# Fitting an antibody Fv to a carboxypeptidase regulatory-like domain

The target was a carboxypeptidase regulatory-like domain-containing protein from a Flavobacteriales bacterium: MIRSLPFLFLLVPLSALRAQDTLRVQVYGAVVHAVTDLPVLEALVEWYDADGHRQAVNQTNNEGRYAFFVRTTGELELRVSENGFEPYNERLSVTPGESAREFTIRLVPK

The starting binder was an antibody Fv: VH: EVQLQESGAELMKPGASVKISCKATGYSITSYPIEWIKQRPGHSLEWIGEIDPYSGSSYYNEKVKGKVTFTADASSNTAYMQLSSLTSEDSAVYYCARIDKNGVYWGQGTTLTVSS VL: DIELTQSPATLSVTPGDSVSLSCRASQSLFGSFHWYQQKSHESPRLLIKYADRLQSGIPSRFSGSGSGTDFTLSINSVETEDFGVYFCQQLELLPFTFGGGTKLDIK

Folding the sequences together gives this model.
Amino acid sequence: MIRSLPFLFLLVPLSALRAQDTLRVQVYGAVVHAVTDLPVLEALVEWYDADGHRQAVNQTNNEGRYAFFVRTTGELELRVSENGFEPYNERLSVTPGESAREFTIRLVPK
Amino acid sequence: EVQLQESGAELMKPGASVKISCKATGYSITSYPIEWIKQRPGHSLEWIGEIDPYSGSSYYNEKVKGKVTFTADASSNTAYMQLSSLTSEDSAVYYCARIDKNGVYWGQGTTLTVSS
Amino acid sequence: DIELTQSPATLSVTPGDSVSLSCRASQSLFGSFHWYQQKSHESPRLLIKYADRLQSGIPSRFSGSGSGTDFTLSINSVETEDFGVYFCQQLELLPFTFGGGTKLDIK
């Protein structure tokens, strides 16, 4: 549910905007069971840059939601995994000037 | 059970190169990235970088750029870190580790001593 | 790079005391944040993952809390096996930095 508040989607502090490693885009959303639409809790959420470097390791919260900052524009790869589900991989493009991108992930049960 | 077994302690002279191994058992190393972490005596942990067999690429902390090279050999199920042009600043315990959805698995550490 | 500042550097306590160890990040985090314990001559051991989730096999006297820039590891009623060094790590932005550590000593 997009109206379920991601806990950090509005909270980029001004000091973070001045940091040497400037974060530009918040990528956030829910991880849900592809059939039931129930949230998938504690799923591992990782993102990789275009060169294949893992940029962050995160886990869905008690509402099945995740958030991370993408420090570069361009193509990224989202990888999501959880026991009992097929691994999920998705390529996204982050454009210059974007401040946030919501993306809901549907995990297919094994 | 997942285990990471590192190679034994090394005593090296300045200017030499050394290759530390990290052998995985209980899974294929091609299934998860391997982290490398440095700890100098009396100092905190320093993340050196990561080799990701899924993407086939490596990321190096800028502080070690040009010092380290990561490789992996699927047939022996072993990851490697090579350190070049050794100095006394390279004397440390080096860990390999695996971060996954269930936690973090650590190797036992390899002590490297660089002494003139 | 995200700096993690741990305080205090050393904390001396008597078994049975309750303690809190602080780790402050140089920028706001979403919670990809781990706490480790390291005893002499051992590899680090994961205690708390993702800021507040207890790792399987870790005693319930350990807990984690915090968000944004301020994170806390709490030990309720310290036991003698708890003495050692505690490190925080963030896994949200490369490089995946560690804090400087807090040594927990017997008083």

The site centred on the target strand from Gln55 to Asn61, the loop from Asp51 to Arg54, and a second strand carrying Ala67, Phe68 and Phe69. VH covered the loop, while VL lay along the strands. Binder residues are labelled VH or VL and numbered sequentially along each chain; unlabelled residues belong to the target.

All structures and effects on binding are a model's predictions, not measurements. Each mutant was built on, and compared with, the best design so far, the incumbent.

## Mutant 1

VH S55R + VL L29Y + VL L94F was a far poorer predicted binder than the start. VH Ser55, in CDR-H2, had hydrogen-bonded to the Gly52 backbone, VL Leu94 in CDR-L3 had rested on Gln55, and VL Leu29 in CDR-L1 had no steady contact. All the replacements were bulkier, so crowding was plausible, but no reliable pose emerged to show where.

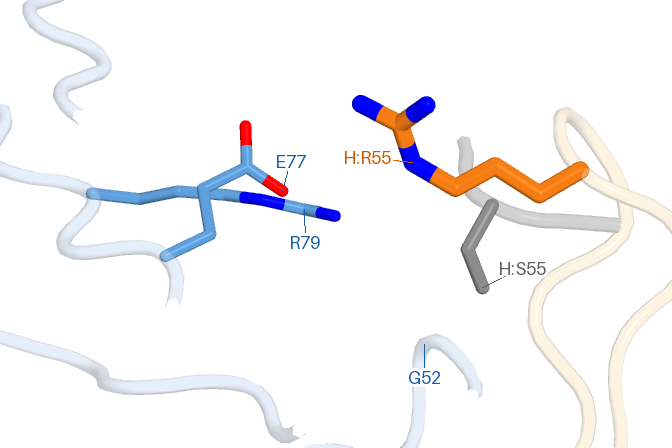
VH S55R laid onto the earlier pose near Gly52, Glu77 and Arg79, with the old side chain gray, the new one orange and target residues blue. Dashes in these pictures mark polar contacts in a single prediction; the discussion ignores those that don't recur across predictions.

## Mutant 2

With VH E35D + VH S57A + VL Y50R, predicted affinity was much lower. VH Glu35 in CDR-H1 had formed a salt bridge with Arg54, and VH Ser57 in CDR-H2 had bonded to the Asp51 and Gly52 backbone. VL Tyr50 in CDR-L2 had lain across Val57, Asn58 and Gln59. The mutations shortened an acid, removed a hydroxyl and traded a ring for a charge, and the model could no longer place the complex with confidence.

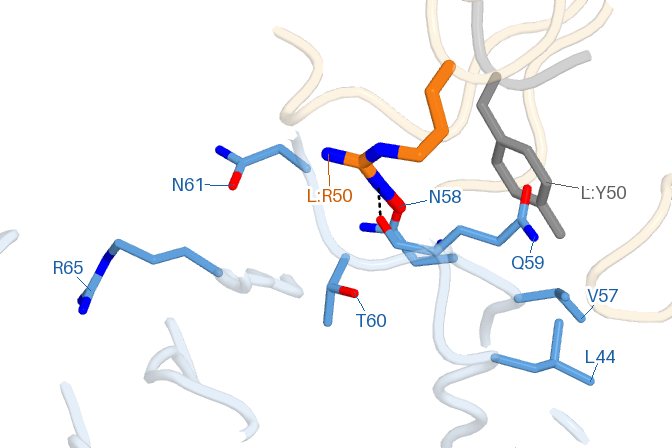
VL Y50R beside Val57, Asn58 and Gln59.

## Mutant 3

VL L29F alone was less likely to bind, by the model, and its pose was uncertain. VL Leu29 had made no lasting target contact, so the interface offered no explanation. This position often anchors CDR-L1 against the antibody's core, and a ring may have distorted the loop.

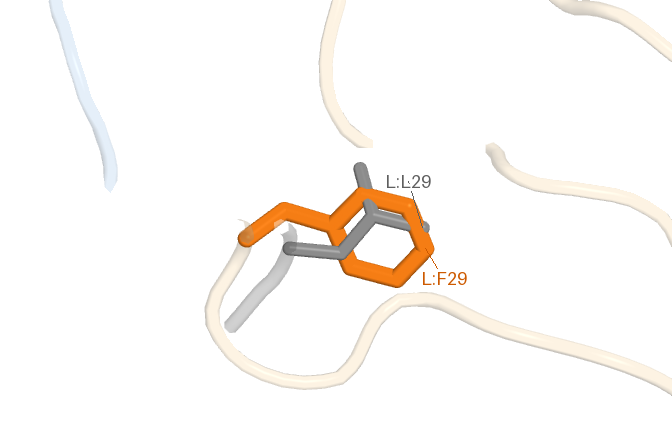
VL L29F, with no target residue close enough to be drawn.

## Mutant 4

VH Y54K + VL L91V lowered predicted affinity sharply. VH Tyr54 in CDR-H2 had leaned on Arg79, where a lysine would put like charges together. VL Leu91 in CDR-L3 had packed against Val57 and paired with its backbone, a fit that the shorter, branched valine might have spoiled. With no trustworthy pose, either could have been responsible.

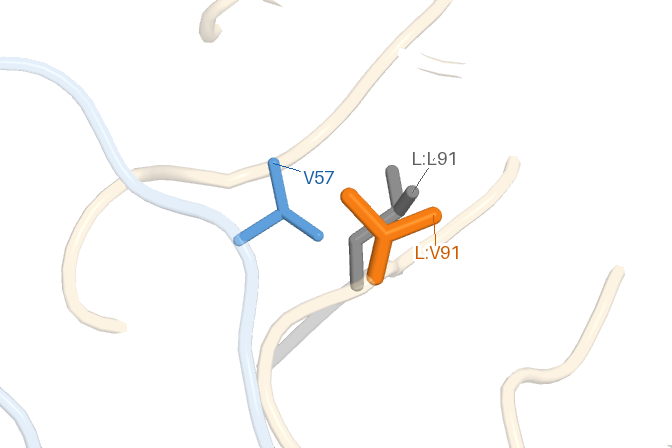
VL L91V laid onto the earlier pose next to Val57.

## Mutant 5

VH S57D + VH D100G + VL L94K gave a poorer predicted binder with no settled pose. Aspartate replaced the VH serine that had bonded near Asp51, and lysine replaced the VL leucine beside Gln55 and Arg71, so both risked charge repulsion. VH Asp100 had only grazed Leu44, though glycine could have loosened CDR-H3.

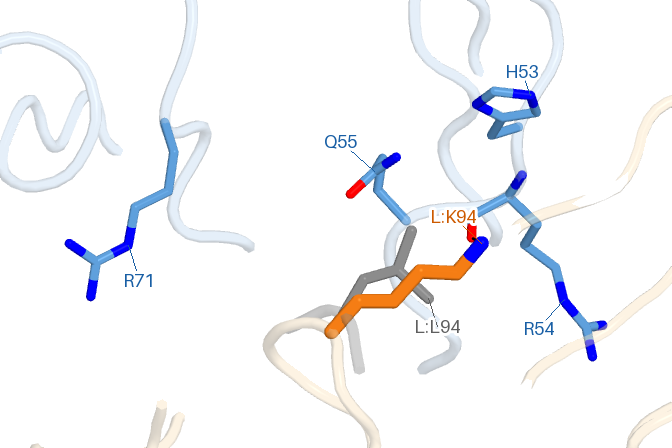
VL L94K among His53, Arg54, Gln55 and Arg71.

## Mutant 6

VH P33S + VH S58F was much less likely to bind, by the model. VH Pro33 in CDR-H1 had packed against Arg54, and VH Ser58 in CDR-H2 had used its backbone to bond with His53. Serine offered less packing surface and phenylalanine added bulk, but the modelled complex was too uncertain to separate their effects.

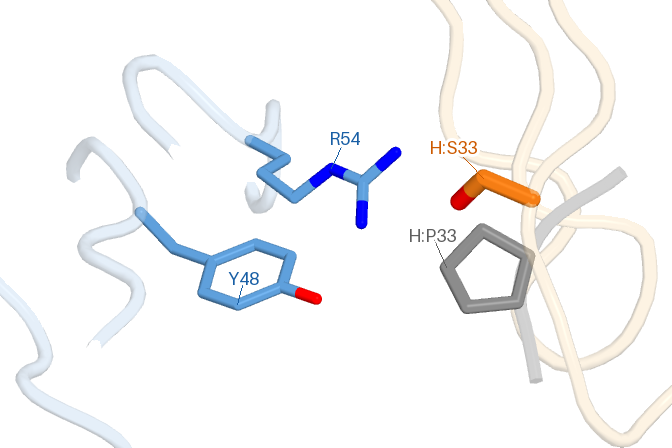
VH P33S near Tyr48 and Arg54.

## Mutant 7

VL L93A raised predicted affinity greatly and became the incumbent. The leucine in CDR-L3 had pressed against Arg71, whereas alanine only brushed Arg71 and Gln55. Meanwhile the backbone of VL Glu92 gained a hydrogen bond to Arg71, and VH Ser57 settled against Gly52. The leucine had probably been in the way, and trimming it let neighbouring groups approach.

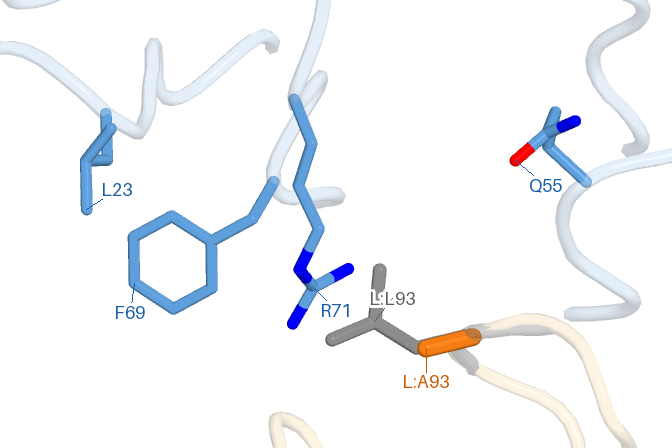
VL L93A with Gln55, Phe69 and Arg71.

## Mutant 8

VL Y50K, on the new incumbent, was a far poorer predicted binder and could not be reliably placed. The tyrosine had covered Asn58 and Gln59. A flat ring can lie over amide side chains in a way that a flexible, charged lysine cannot, which might also have explained the earlier arginine result.

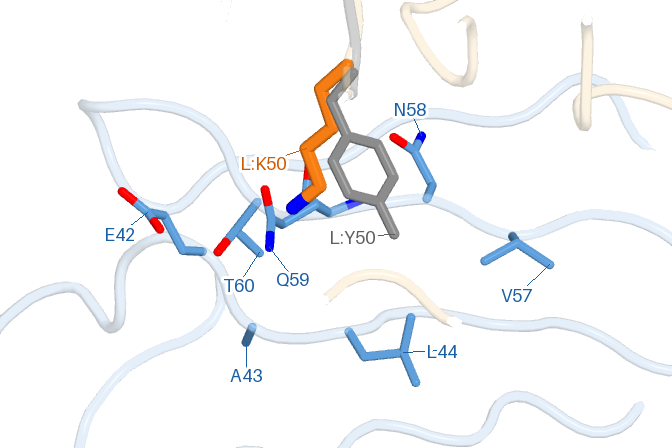
VL Y50K laid onto the earlier pose near Glu42, Asn58 and Gln59.

## Mutant 9

With VH P33H + VL F30V + VL L94V, predicted affinity was higher, and all three mutations were carried forward. VH His33 kept proline's contact with Arg54 and also reached Tyr48. VL Val30 in CDR-L1 gave up Gln26 but still covered Ala67, Phe68 and Phe69. VL Val94 stayed on Gln55 and now paired with its backbone, consistent with valine's liking for extended conformations.

Elsewhere, VH Ser57 bonded to His53 and the VL Ser28 backbone to Arg71, while VH Asp52 let go of Tyr48 and VH Tyr54 of Arg79. No single mutation could be credited.

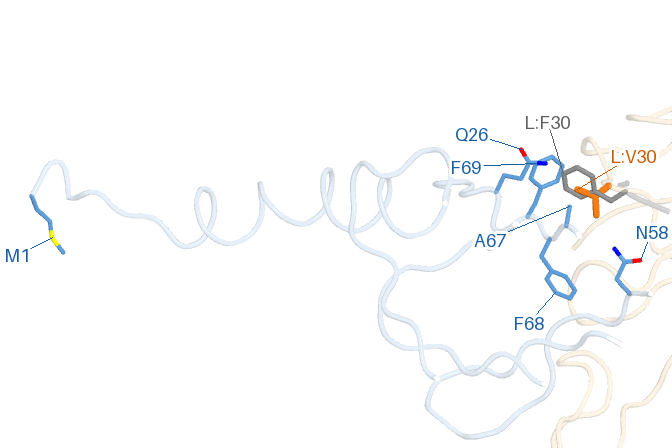
VL F30V against Ala67, Phe68 and Phe69, with Gln26 nearby.

## Mutant 10

VH Y59V + VL S28T + VL L91S was far less likely to bind, by the model. VH Val59 in CDR-H2 still touched His53, as tyrosine had, but VL Thr28 in CDR-L1 lost the bond to Arg71. VL Ser91 kept the backbone pairing with Val57 and added a hydrogen bond, yet gave up leucine's packing there. The VH Lys101 backbone also lost its bond to Gln59. Both mutants that shrank VL Leu91 had fared badly, hinting that its hydrophobic bulk mattered, although neither isolated it.

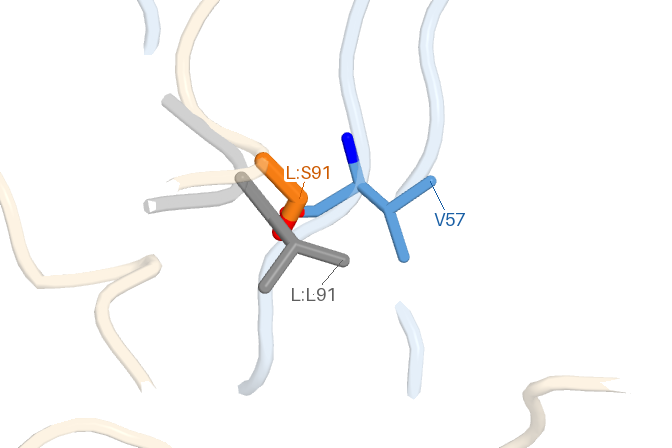
VL L91S next to Val57.

## Mutant 11

VH E35D + VH S58R + VL V30T left predicted affinity about the same, and the incumbent stayed. VH Asp35 preserved the Arg54 salt bridge, and VH Arg58 kept the backbone bond to His53. VL Thr30 gained hydrogen bonds to Asn58 and the Ala67 backbone but came off Phe68, while VL Ser28 switched from Arg71 to Arg24. The new polar contacts may only have offset what was lost. The shorter VH acid was tolerable here, making it a less likely culprit in mutant 2.

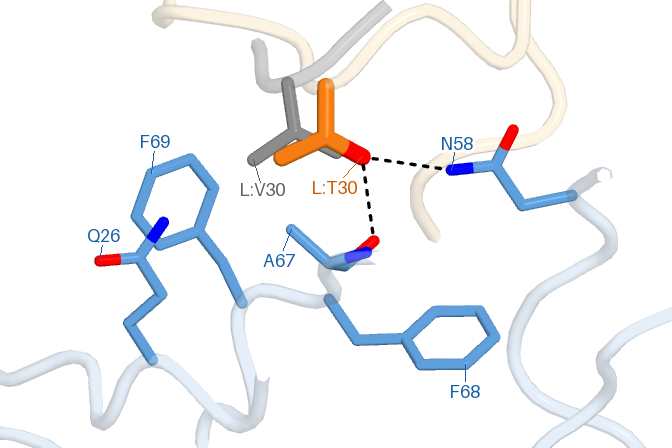
VL V30T beside Asn58, Ala67, Phe68 and Phe69.

## Mutant 12

VL S32E alone made a much poorer predicted binder, without a dependable pose. The serine in CDR-L1 had hydrogen-bonded to Asn58 and the Val57 backbone. So close to the strand, there was probably neither room for glutamate nor a partner for its charge.

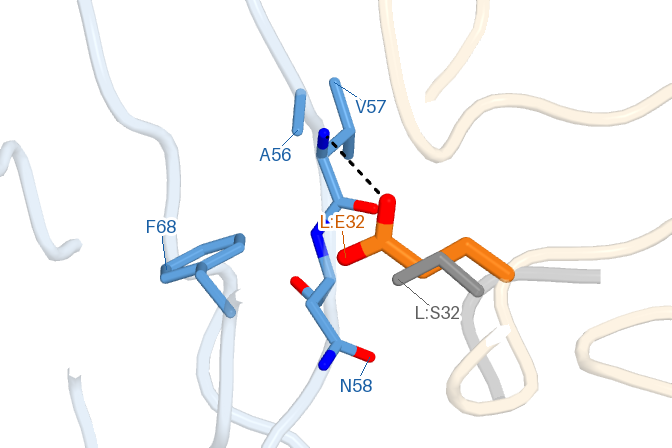
VL S32E facing Ala56, Val57, Asn58 and Phe68.

## Mutant 13

VH S57I + VL E92D was a better predicted binder and became the incumbent. VH Ile57 exchanged serine's hydrogen bond to His53 for packing against Gly52 and His53. VL Asp92 in CDR-L3, like the glutamate before it, only skimmed Gln55, Ala56, Phe69 and Arg71. The contacts pointed toward isoleucine, whose bulk could cover the exposed glycine, but the mutations were not tested apart.

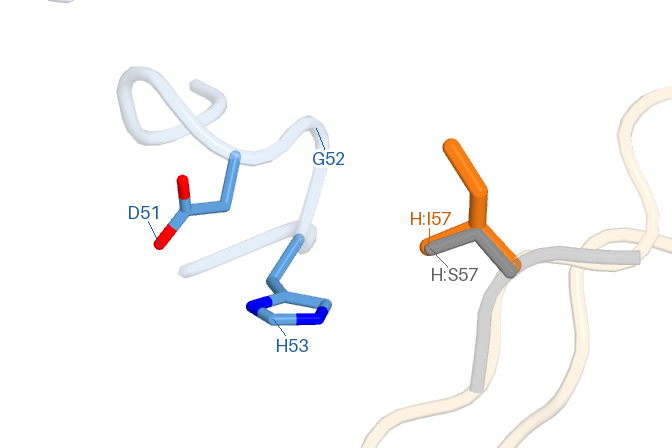
VH S57I at Asp51, Gly52 and His53.

## Mutant 14

For VH I57G + VH S58R + VL S32D, predicted affinity was far lower and the pose unresolved. Glycine removed the side chain that had covered Gly52 and His53, and aspartate put an acid where VL Ser32 had bonded to Val57 and Asn58. VH Arg58 had been accommodated in mutant 11, so the other mutations seemed likelier causes.

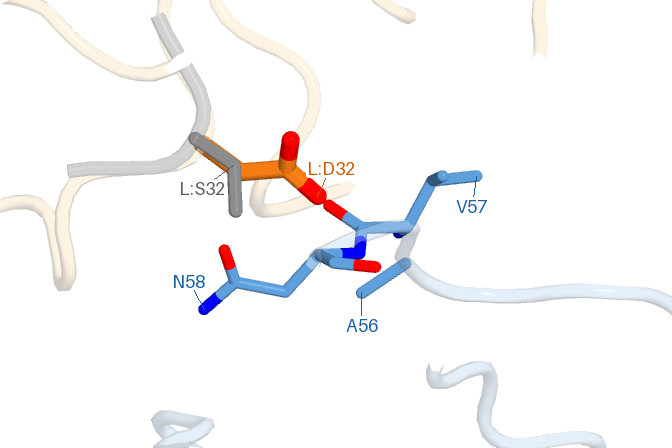
VL S32D laid onto the earlier pose by Ala56, Val57 and Asn58.

## Mutant 15

VH H33L + VL V94K + VL F96W was much less likely to bind, by the model, and yielded no convincing complex. VH His33 had contacted Tyr48 and Arg54, VL Val94 had paired with Gln55, and VL Phe96 in CDR-L3 had spanned Gln55, Ala56 and Val57. Losing the histidine ring, adding positive charge near Arg54 and enlarging a close-fitting aromatic could each have hurt.

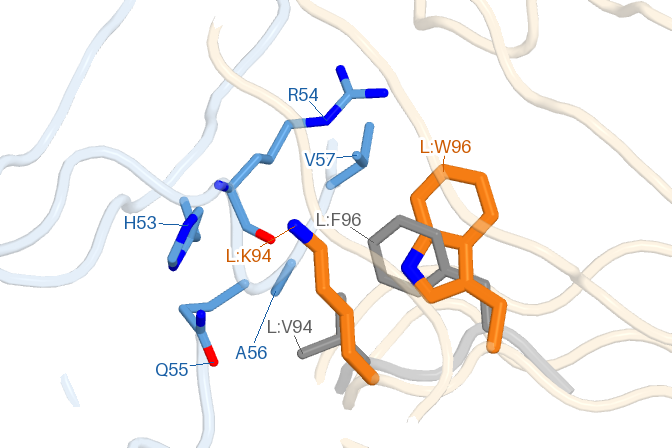
VL F96W and VL V94K laid onto the earlier pose along His53 to Val57.

## The resulting design

The best design overall was mutant 13, which carried VH P33H + VH S57I + VL F30V + VL E92D + VL L93A + VL L94V. It was a far better predicted binder than the start, with a confidently modelled interface.

Its sequence was: VH: EVQLQESGAELMKPGASVKISCKATGYSITSYHIEWIKQRPGHSLEWIGEIDPYSGISYYNEKVKGKVTFTADASSNTAYMQLSSLTSEDSAVYYCARIDKNGVYWGQGTTLTVSS VL: DIELTQSPATLSVTPGDSVSLSCRASQSLVGSFHWYQQKSHESPRLLIKYADRLQSGIPSRFSGSGSGTDFTLSINSVETEDFGVYFCQQLDAVPFTFGGGTKLDIK

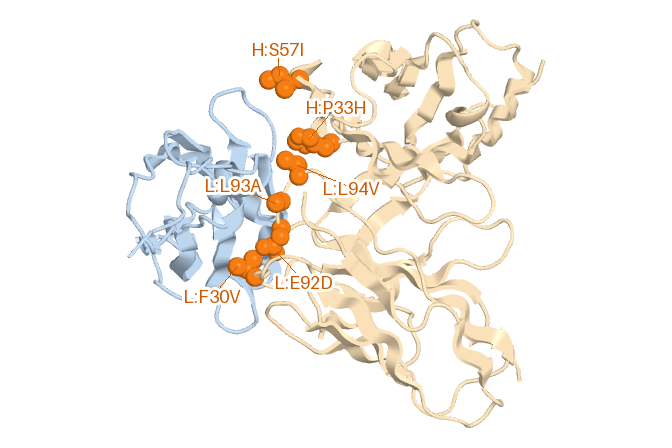
The final complex, with the target pale blue, the binder pale orange and side chains that differ from the start as orange spheres.

## What this target wanted

The predictions favored a close fit along the strand from Gln55 to Gln59. VL Leu91 and VL Val94 paired with its backbone, VL Phe96 and VL Tyr50 laid rings over it, and the small, neutral VL Ser32 bonded to it. Alanine at VL 93, opposite Arg71, was the only gain traced to a single mutation. A compact residue at VL 30 sufficed for Ala67 to Phe69.

At the target's loop, the model favored acids at VH 35 and VH 50 for Arg54, with VH His33 packed alongside, and VH Ile57 and VH Tyr59 against His53. VH Lys101 and VL Arg53 added salt bridges to Glu82 and Glu42.

The clearest things to avoid, by these predictions, were an acid at VL 32, a positive charge replacing the ring at VL 50, and an aromatic at VL 29. Shrinking VL Leu91 and placing lysine at VL 94 also looked unfavorable, though both were seen only alongside other mutations.